Mutating a minibinder against Single domain-containing protein

The target is Single domain-containing protein from the obscura group, possibly just one domain of it: MGFTPETEVSLNNYAHTAYPGRCVLDMEPSLVTLELGQGINLPNIPCVVLYCIGDGYGALHKCDHSKPPQSCRYGDFQKLDAAFPDCCQRKIICD

The starting binder is: DKMRKLERIVVEFLESLIEDGFNIPKIAPHDSDDETLEKMERRFEKFAKENGFDLYPGFEIEFGFDENGNLIIKIREKEEKQ

This is the structural model for those sequences.
Amino acid sequence: MGFTPETEVSLNNYAHTAYPGRCVLDMEPSLVTLELGQGINLPNIPCVVLYCIGDGYGALHKCDHSKPPQSCRYGDFQKLDAAFPDCCQRKIICD
Amino acid sequence: DKMRKLERIVVEFLESLIEDGFNIPKIAPHDSDDETLEKMERRFEKFAKENGFDLYPGFEIEFGFDENGNLIIKIREKEEKQ
């Protein structure tokens, strides 16, 4: 039985007037800016990637763990060092 | 890697919406009825096919909006059953 990823991409606004055309992340105490075409792994959220796509908009890639198998739930991440979406794999805990 | 190719095509689709002046911040949950979401899904299916990716039967795509009105595209790769 192989891993079949479920993922989500959201279109979020990361615009900042001081950095036109860039995506700006407030990672206190400093700002991180991304140019068009650049991406970053978010440091405080496992297996989440932000990709800057124009006019300050970013494509935020996340694992979709909202629909575990029936009668089961998700456990720990199993491949956090793998590239998205392979890092989305989690242990499945069933009765 | 079909899932990675599809993720890239999703990004390219979003880029095309931005270039066409699609006003994402104005879409509220009330304005995102089933007809609107269905039109977005059909538009994406066409875009994907034009870029060399047939979604069906291997993938499921679902468009929606989060509580802040951000467009969300959920992607599920289907495993063949035996």
């Amino acid at each position: 039985m192989g891993f079949t990823p479920e993922t989500e991409v959201s279109l979020n606004n990361y615009a900042h007037t001081a950095y036109p055309g860039r995506c700006v992340l407030d990672m206190e105490p400093s700002l991180v800016t991304l140019e068009l075409g650049q991406g970053i792994n978010l440091p405080n959220i496992p297996c989440v990637v932000l990709y800057c796509i124009g006019d300050g908009y970013g494509a935020l890639h996340k694992c979709d763990h909202s629909k575990p198998p029936q009668s089961c739930r998700y456990g720990d991440f199993q491949k956090l060092d793998a590239a998205f979406p392979d890092c989305c794999q989690r242990k499945i805990i069933c009765d | 890697d079909k899932m990675r190719k599809l993720e890239r095509i999703v990004v390219e689709f979003l880029e095309s919406l931005i270039e066409d002046g699609f006003n994402i911040p104005k879409i509220a949950p009330h304005d995102s009825d089933d007809e609107t979401l269905e039109k977005m899904e059909r538009r994406f299916e066409k875009f994907a096919k034009e870029n060399g990716f047939d979604l069906y039967p291997g993938f499921e795509i679902e468009f929606g909006f989060d509580e802040n009105g951000n467009l969300i595209i959920k992607i599920r790769e289907k495993e063949e059953k035996q």

All structures and binding effects described here are predicted by computer rather than measured at the bench.

Carrying V11→I + L14→P + N70→D + E79→R, the binder is predicted to attach far less firmly than the starting design, which remains our baseline. Binder L14, in the first helix, lies against target L11 and I53. Proline probably disrupts that helix, though the candidate has no reliable docked structure to inspect.

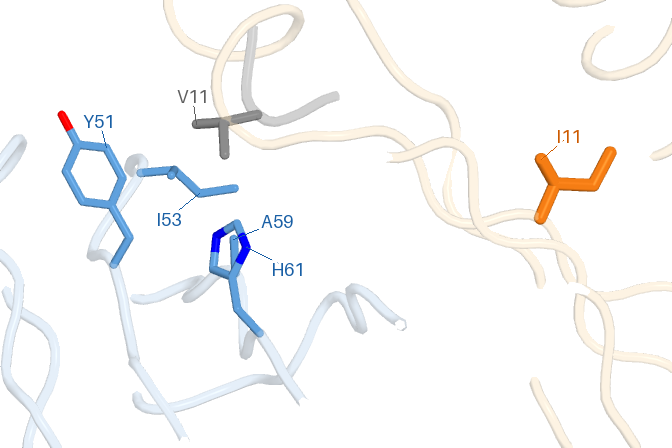
V11→I overlaid on the baseline pose, with the old side chain gray, the new one orange and target Y51, I53, A59 and H61 blue. The close-ups each come from a single predicted structure, whose polar contacts are dashed; the description keeps to bonds found in a majority of the models.

The V10→L + L14→G + I24→V + I75→H candidate's computed affinity is far lower than the baseline's, and its placement is uncertain. Glycine removes the nonpolar side chain at binder position 14 and favors helices poorly, so it is a plausible culprit.

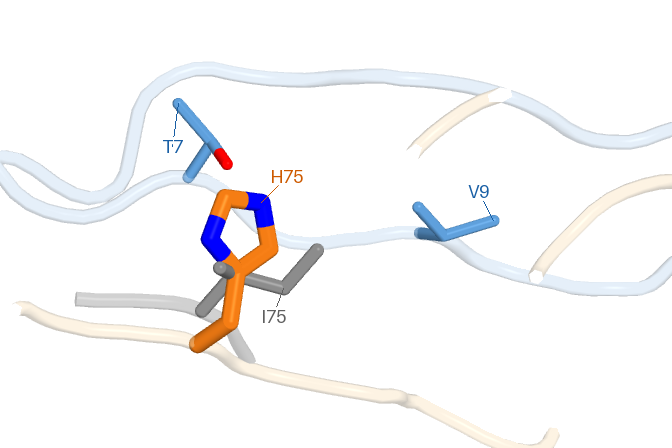
I75→H beside target T7 and V9.

Against the baseline, I24→Y + N70→T + I75→S + E79→Q is modelled as roughly equivalent and is not kept. Binder Y24 settles against target L11, while T70 loosens the contact with target N12. Binder S75 retains the hydrogen bond to target T7, which runs between backbones and needs no particular side chain.

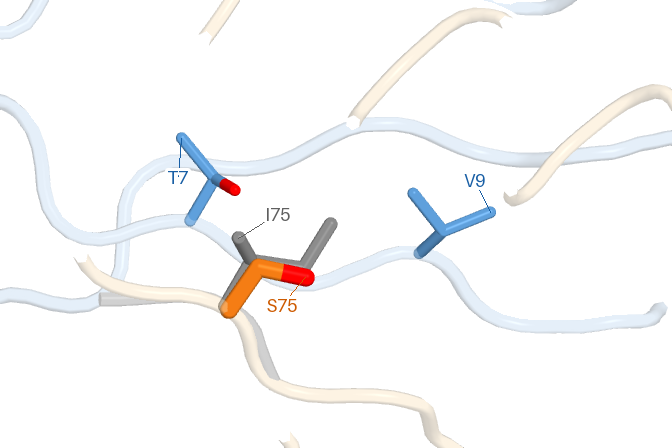
I75→S beside target T7 and V9.

The predicted effect of E15→W + P25→W + K74→Y + I75→S on binding is detrimental. Binder W25 reaches target L11, N12 and N13 and hydrogen-bonds to target Y57. However, the binder shifts, losing its R4 salt bridge to target D86 and its E7 hydrogen bond to target T7. Those losses may outweigh the added contact.

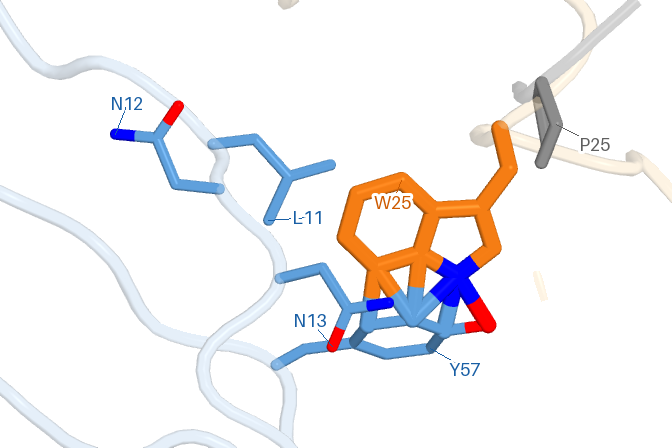
P25→W near target L11, N12, N13 and Y57, with the old binder overlaid on the new pose.

M3→S + E15→D + P25→S + E77→D is expected to weaken binding. Binder M3 rests on target P5 and T7, and binder E15 on target I53. Their shorter replacements only graze the surface, suggesting that reach matters even when charge is preserved.

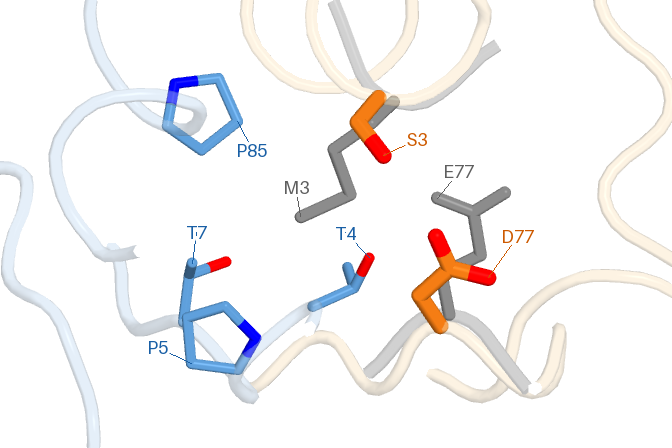
M3→S + E77→D near target T4, P5, T7 and P85.

With L14→R + E15→H + I24→M + E77→M, the binder is predicted to hold far less firmly. It docks differently, with its R14 against target Y57 and its H15 hydrogen-bonded to target D55. Charged arginine probably suits the target's greasy L11 and I53 patch poorly.

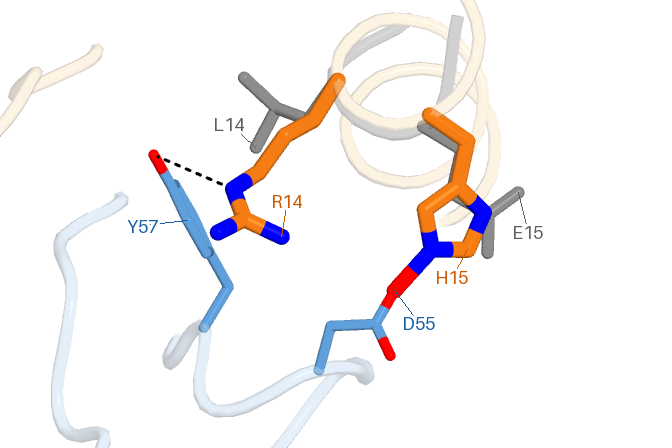
L14→R + E15→H near target D55 and Y57, with the old binder overlaid on the new pose.

For E7→Q + L14→N + L71→K + I75→M, modelled affinity falls far below the baseline's. No convincing complex emerges. Binder L14 and L71 both sit by target L11 in the baseline, so making them polar or charged may spoil a nonpolar cluster.

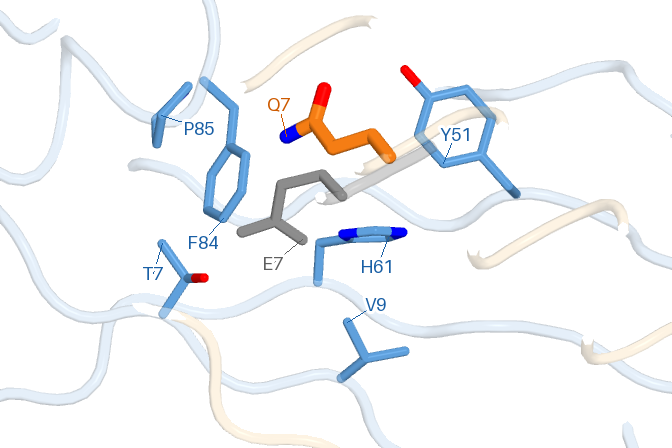
E7→Q among target T7, H61 and F84.

Next to the baseline, V10→G + P25→K + L71→Y + E79→D is computed to be far worse, with no dependable pose. Glycine removes the side chain that meets target V9, and tyrosine may crowd target L11, but neither effect is isolated.

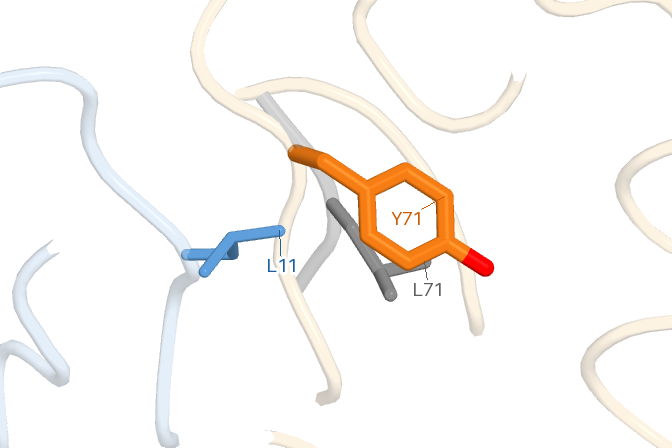
L71→Y beside target L11.

The predicted effect of E12→L + D20→Q + T36→I + I72→V is about neutral, so the starting design stays the baseline. The first three binder positions have no lasting contact with the target. Binder V72 keeps target E8 and adds target S10, while binder E7 loses its hydrogen bond to target H61.

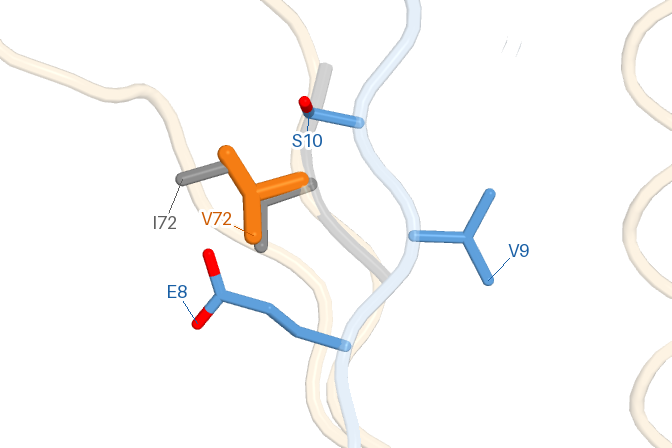
I72→V beside target E8, V9 and S10.

V11→A + E62→A + L71→Q + I72→L is expected to weaken binding greatly. Binder Q71 preserves the backbone bond to target L11, but binder E7 loses its hydrogen bonds to target T7 and H61, and binder M3 leaves target P5. Strand pairing alone is apparently not enough.

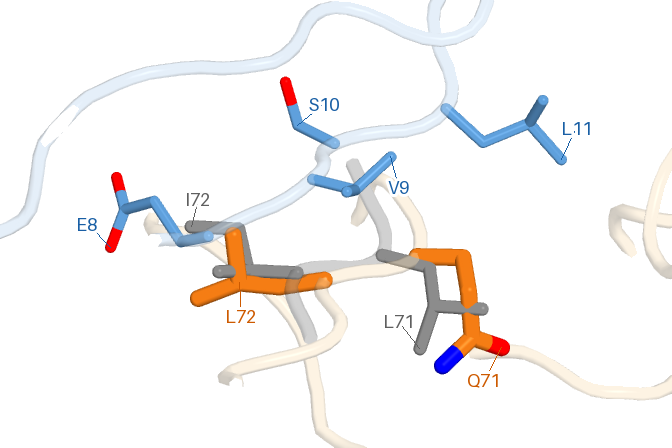
L71→Q + I72→L along target E8, V9, S10 and L11.

Carrying L71→I + I73→K + R76→H + E77→Y, the binder is predicted to attach far less firmly and cannot be placed reliably. Lysine puts a charge where the binder strand pairs with nonpolar target V9. Histidine is also unlikely to replace binder R76's salt bridge to target E6.

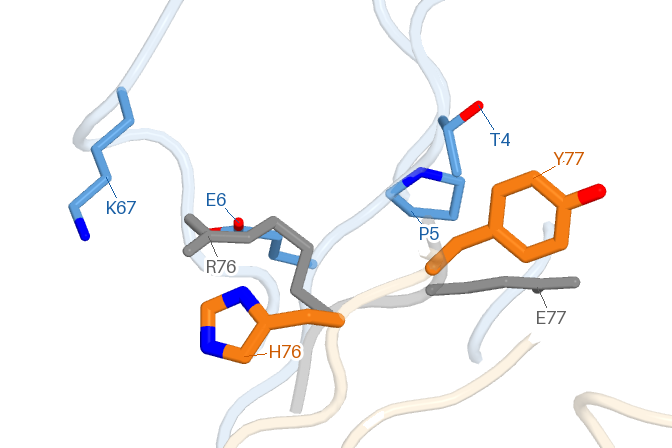
R76→H + E77→Y near target T4, P5, E6 and K67.

The V11→T + P29→Q + I75→L + E77→Q candidate's computed affinity is higher, making it the new baseline. Binder V11 only brushes the target, whereas similarly sized threonine offers a hydroxyl and hydrogen-bonds to target H61. Binder Q77 extends the backbone pairing to target P5, L75 keeps the bond to target T7, and Q29 makes no steady contact. Either new bond could contribute.

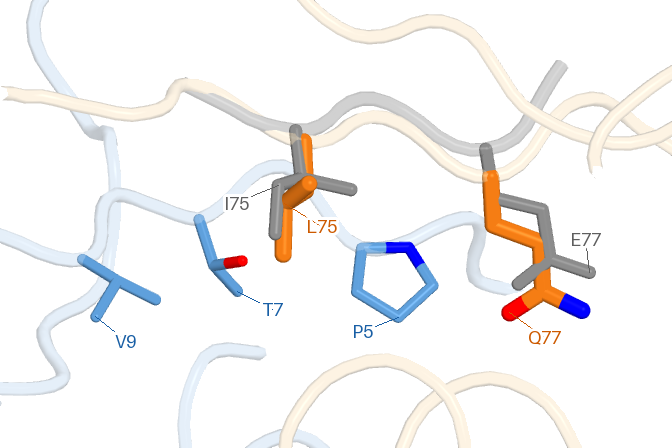
I75→L + E77→Q beside target P5, T7 and V9.

Against this baseline, D1→S + E7→N + L14→Y + E15→Q is modelled as better, and all four mutations carry forward. Binder Y14 spreads its ring over target V9, S10 and L11 and hydrogen-bonds to the V9 backbone. Binder N7 still bonds to target T7, though not to H61, and binder Q15 stays on target I53. The broader aromatic contact may help offset the loss of binder Q77's backbone bond.

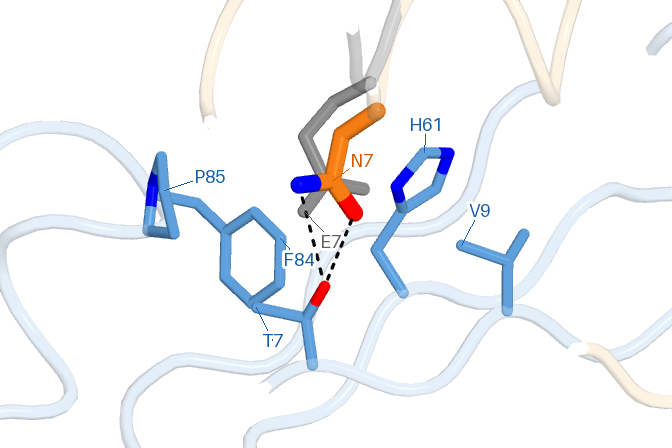
E7→N among target T7, H61 and F84.

The predicted effect of Y14→R + Q15→I + L71→R + I73→T is severely detrimental, leaving no trustworthy pose. Binder Y14 and L71 both press against target L11, and two arginines would probably be costly to bury there.

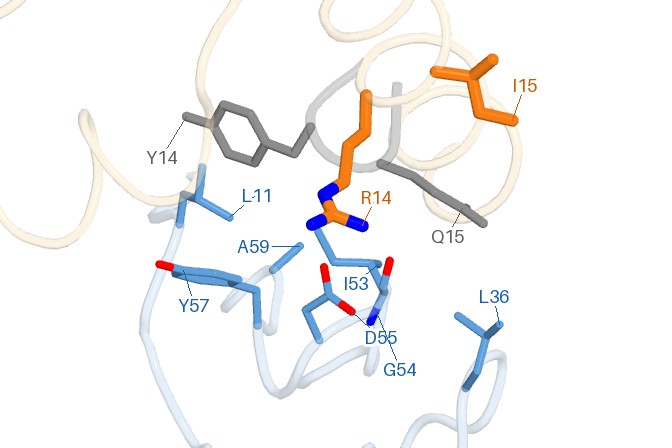
Y14→R + Q15→I overlaid on the baseline pose near target L11, I53 and Y57.

M3→W + N7→L + Y14→V + L71→H is expected to weaken binding sharply. The docking is unresolved, so only chemistry offers clues: leucine cannot make binder N7's side-chain hydrogen bond to target T7, and valine lacks the reach of Y14's ring.

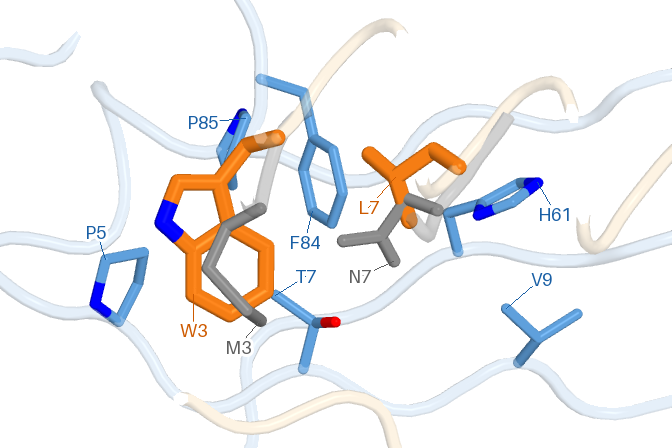
M3→W + N7→L near target P5, T7, F84 and P85.

With Y14→F + F22→Y + K39→F + K81→A, the binder is predicted to attach about as firmly, and the baseline stands. Binder F14 still covers target V9, S10 and L11 without the hydrogen bond, and the other mutations make no steady target contact. This suggests the ring matters more than its hydroxyl.

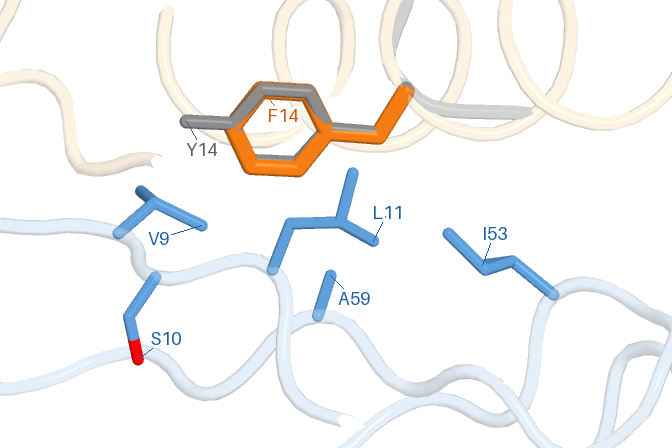
Y14→F beside target V9, S10 and L11.

For R4→S + V10→Y + Y14→L + K74→N, modelled affinity is lower than the baseline's. Binder S4 gives up the salt bridge to target D86, L14 no longer reaches target S10, and N7 loses its bond to target T7. A new hydrogen bond from binder N74 to target E8 apparently fails to compensate.

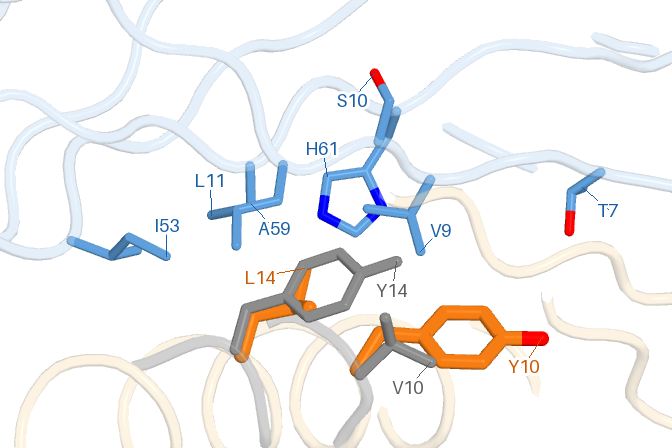
V10→Y + Y14→L near target V9, S10, L11 and I53.

Relative to the baseline, S1→Y + L71→W + I72→M + L75→T is computed to be far worse. The backbone bonds survive, and binder T75 adds a hydrogen bond to target T7. But binder W71 loses leucine's packing against target L11, and binder I24 parts from target Y57, hinting that tryptophan is too bulky here.

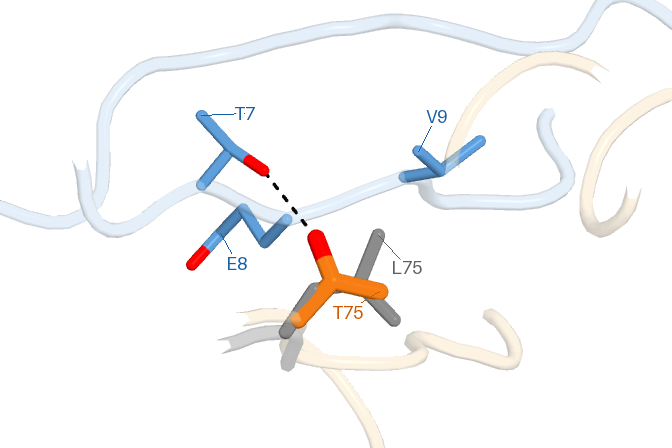
L75→T beside target T7, E8 and V9.

The best design overall, predicted to bind far better than the start, combines V11→T + P29→Q + I75→L + E77→Q with D1→S + E7→N + L14→Y + E15→Q: SKMRKLNRIVTEFYQSLIEDGFNIPKIAQHDSDDETLEKMERRFEKFAKENGFDLYPGFEIEFGFDENGNLIIKLRQKEEKQ

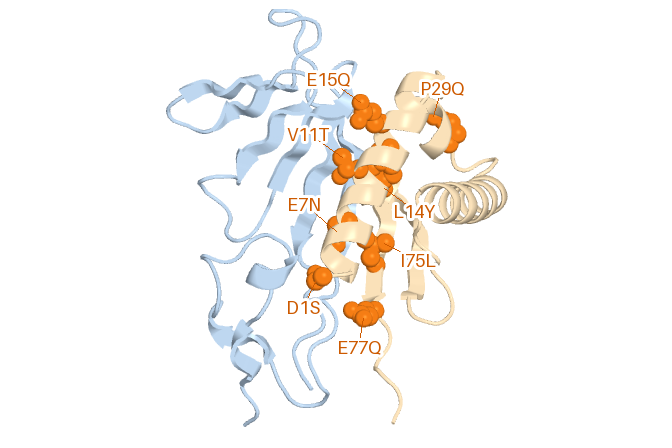
The final complex, with the target pale blue, the binder pale orange and side chains changed from the start as orange spheres.

The predictions favor a binder that pairs a strand with the target and lays a helix alongside it. In the confidently modelled final interface, binder L71, I73 and L75 make backbone bonds to target L11, V9 and T7. The center favors nonpolar side chains: an aromatic ring at binder position 14, leucine at 71, and V10, I18 and I24 against the target's V9, L11, I53 and Y57 surface.

Around that center, the predictions favor compact hydrogen-bonding residues at binder positions 7 and 11, facing target T7 and H61, and arginine at 4, facing target D86. Binder positions 3 and 15 seem to need enough length to reach target P5 and I53.

They disfavor proline, glycine, valine, asparagine or arginine at binder position 14, and every candidate replacing binder L71 or I73 fares far worse. Because the mutations come in groups, these are inferences from recurring patterns. Overall, the predictions favor preserving the nonpolar center and the helix's polar anchors over adding contacts at their expense.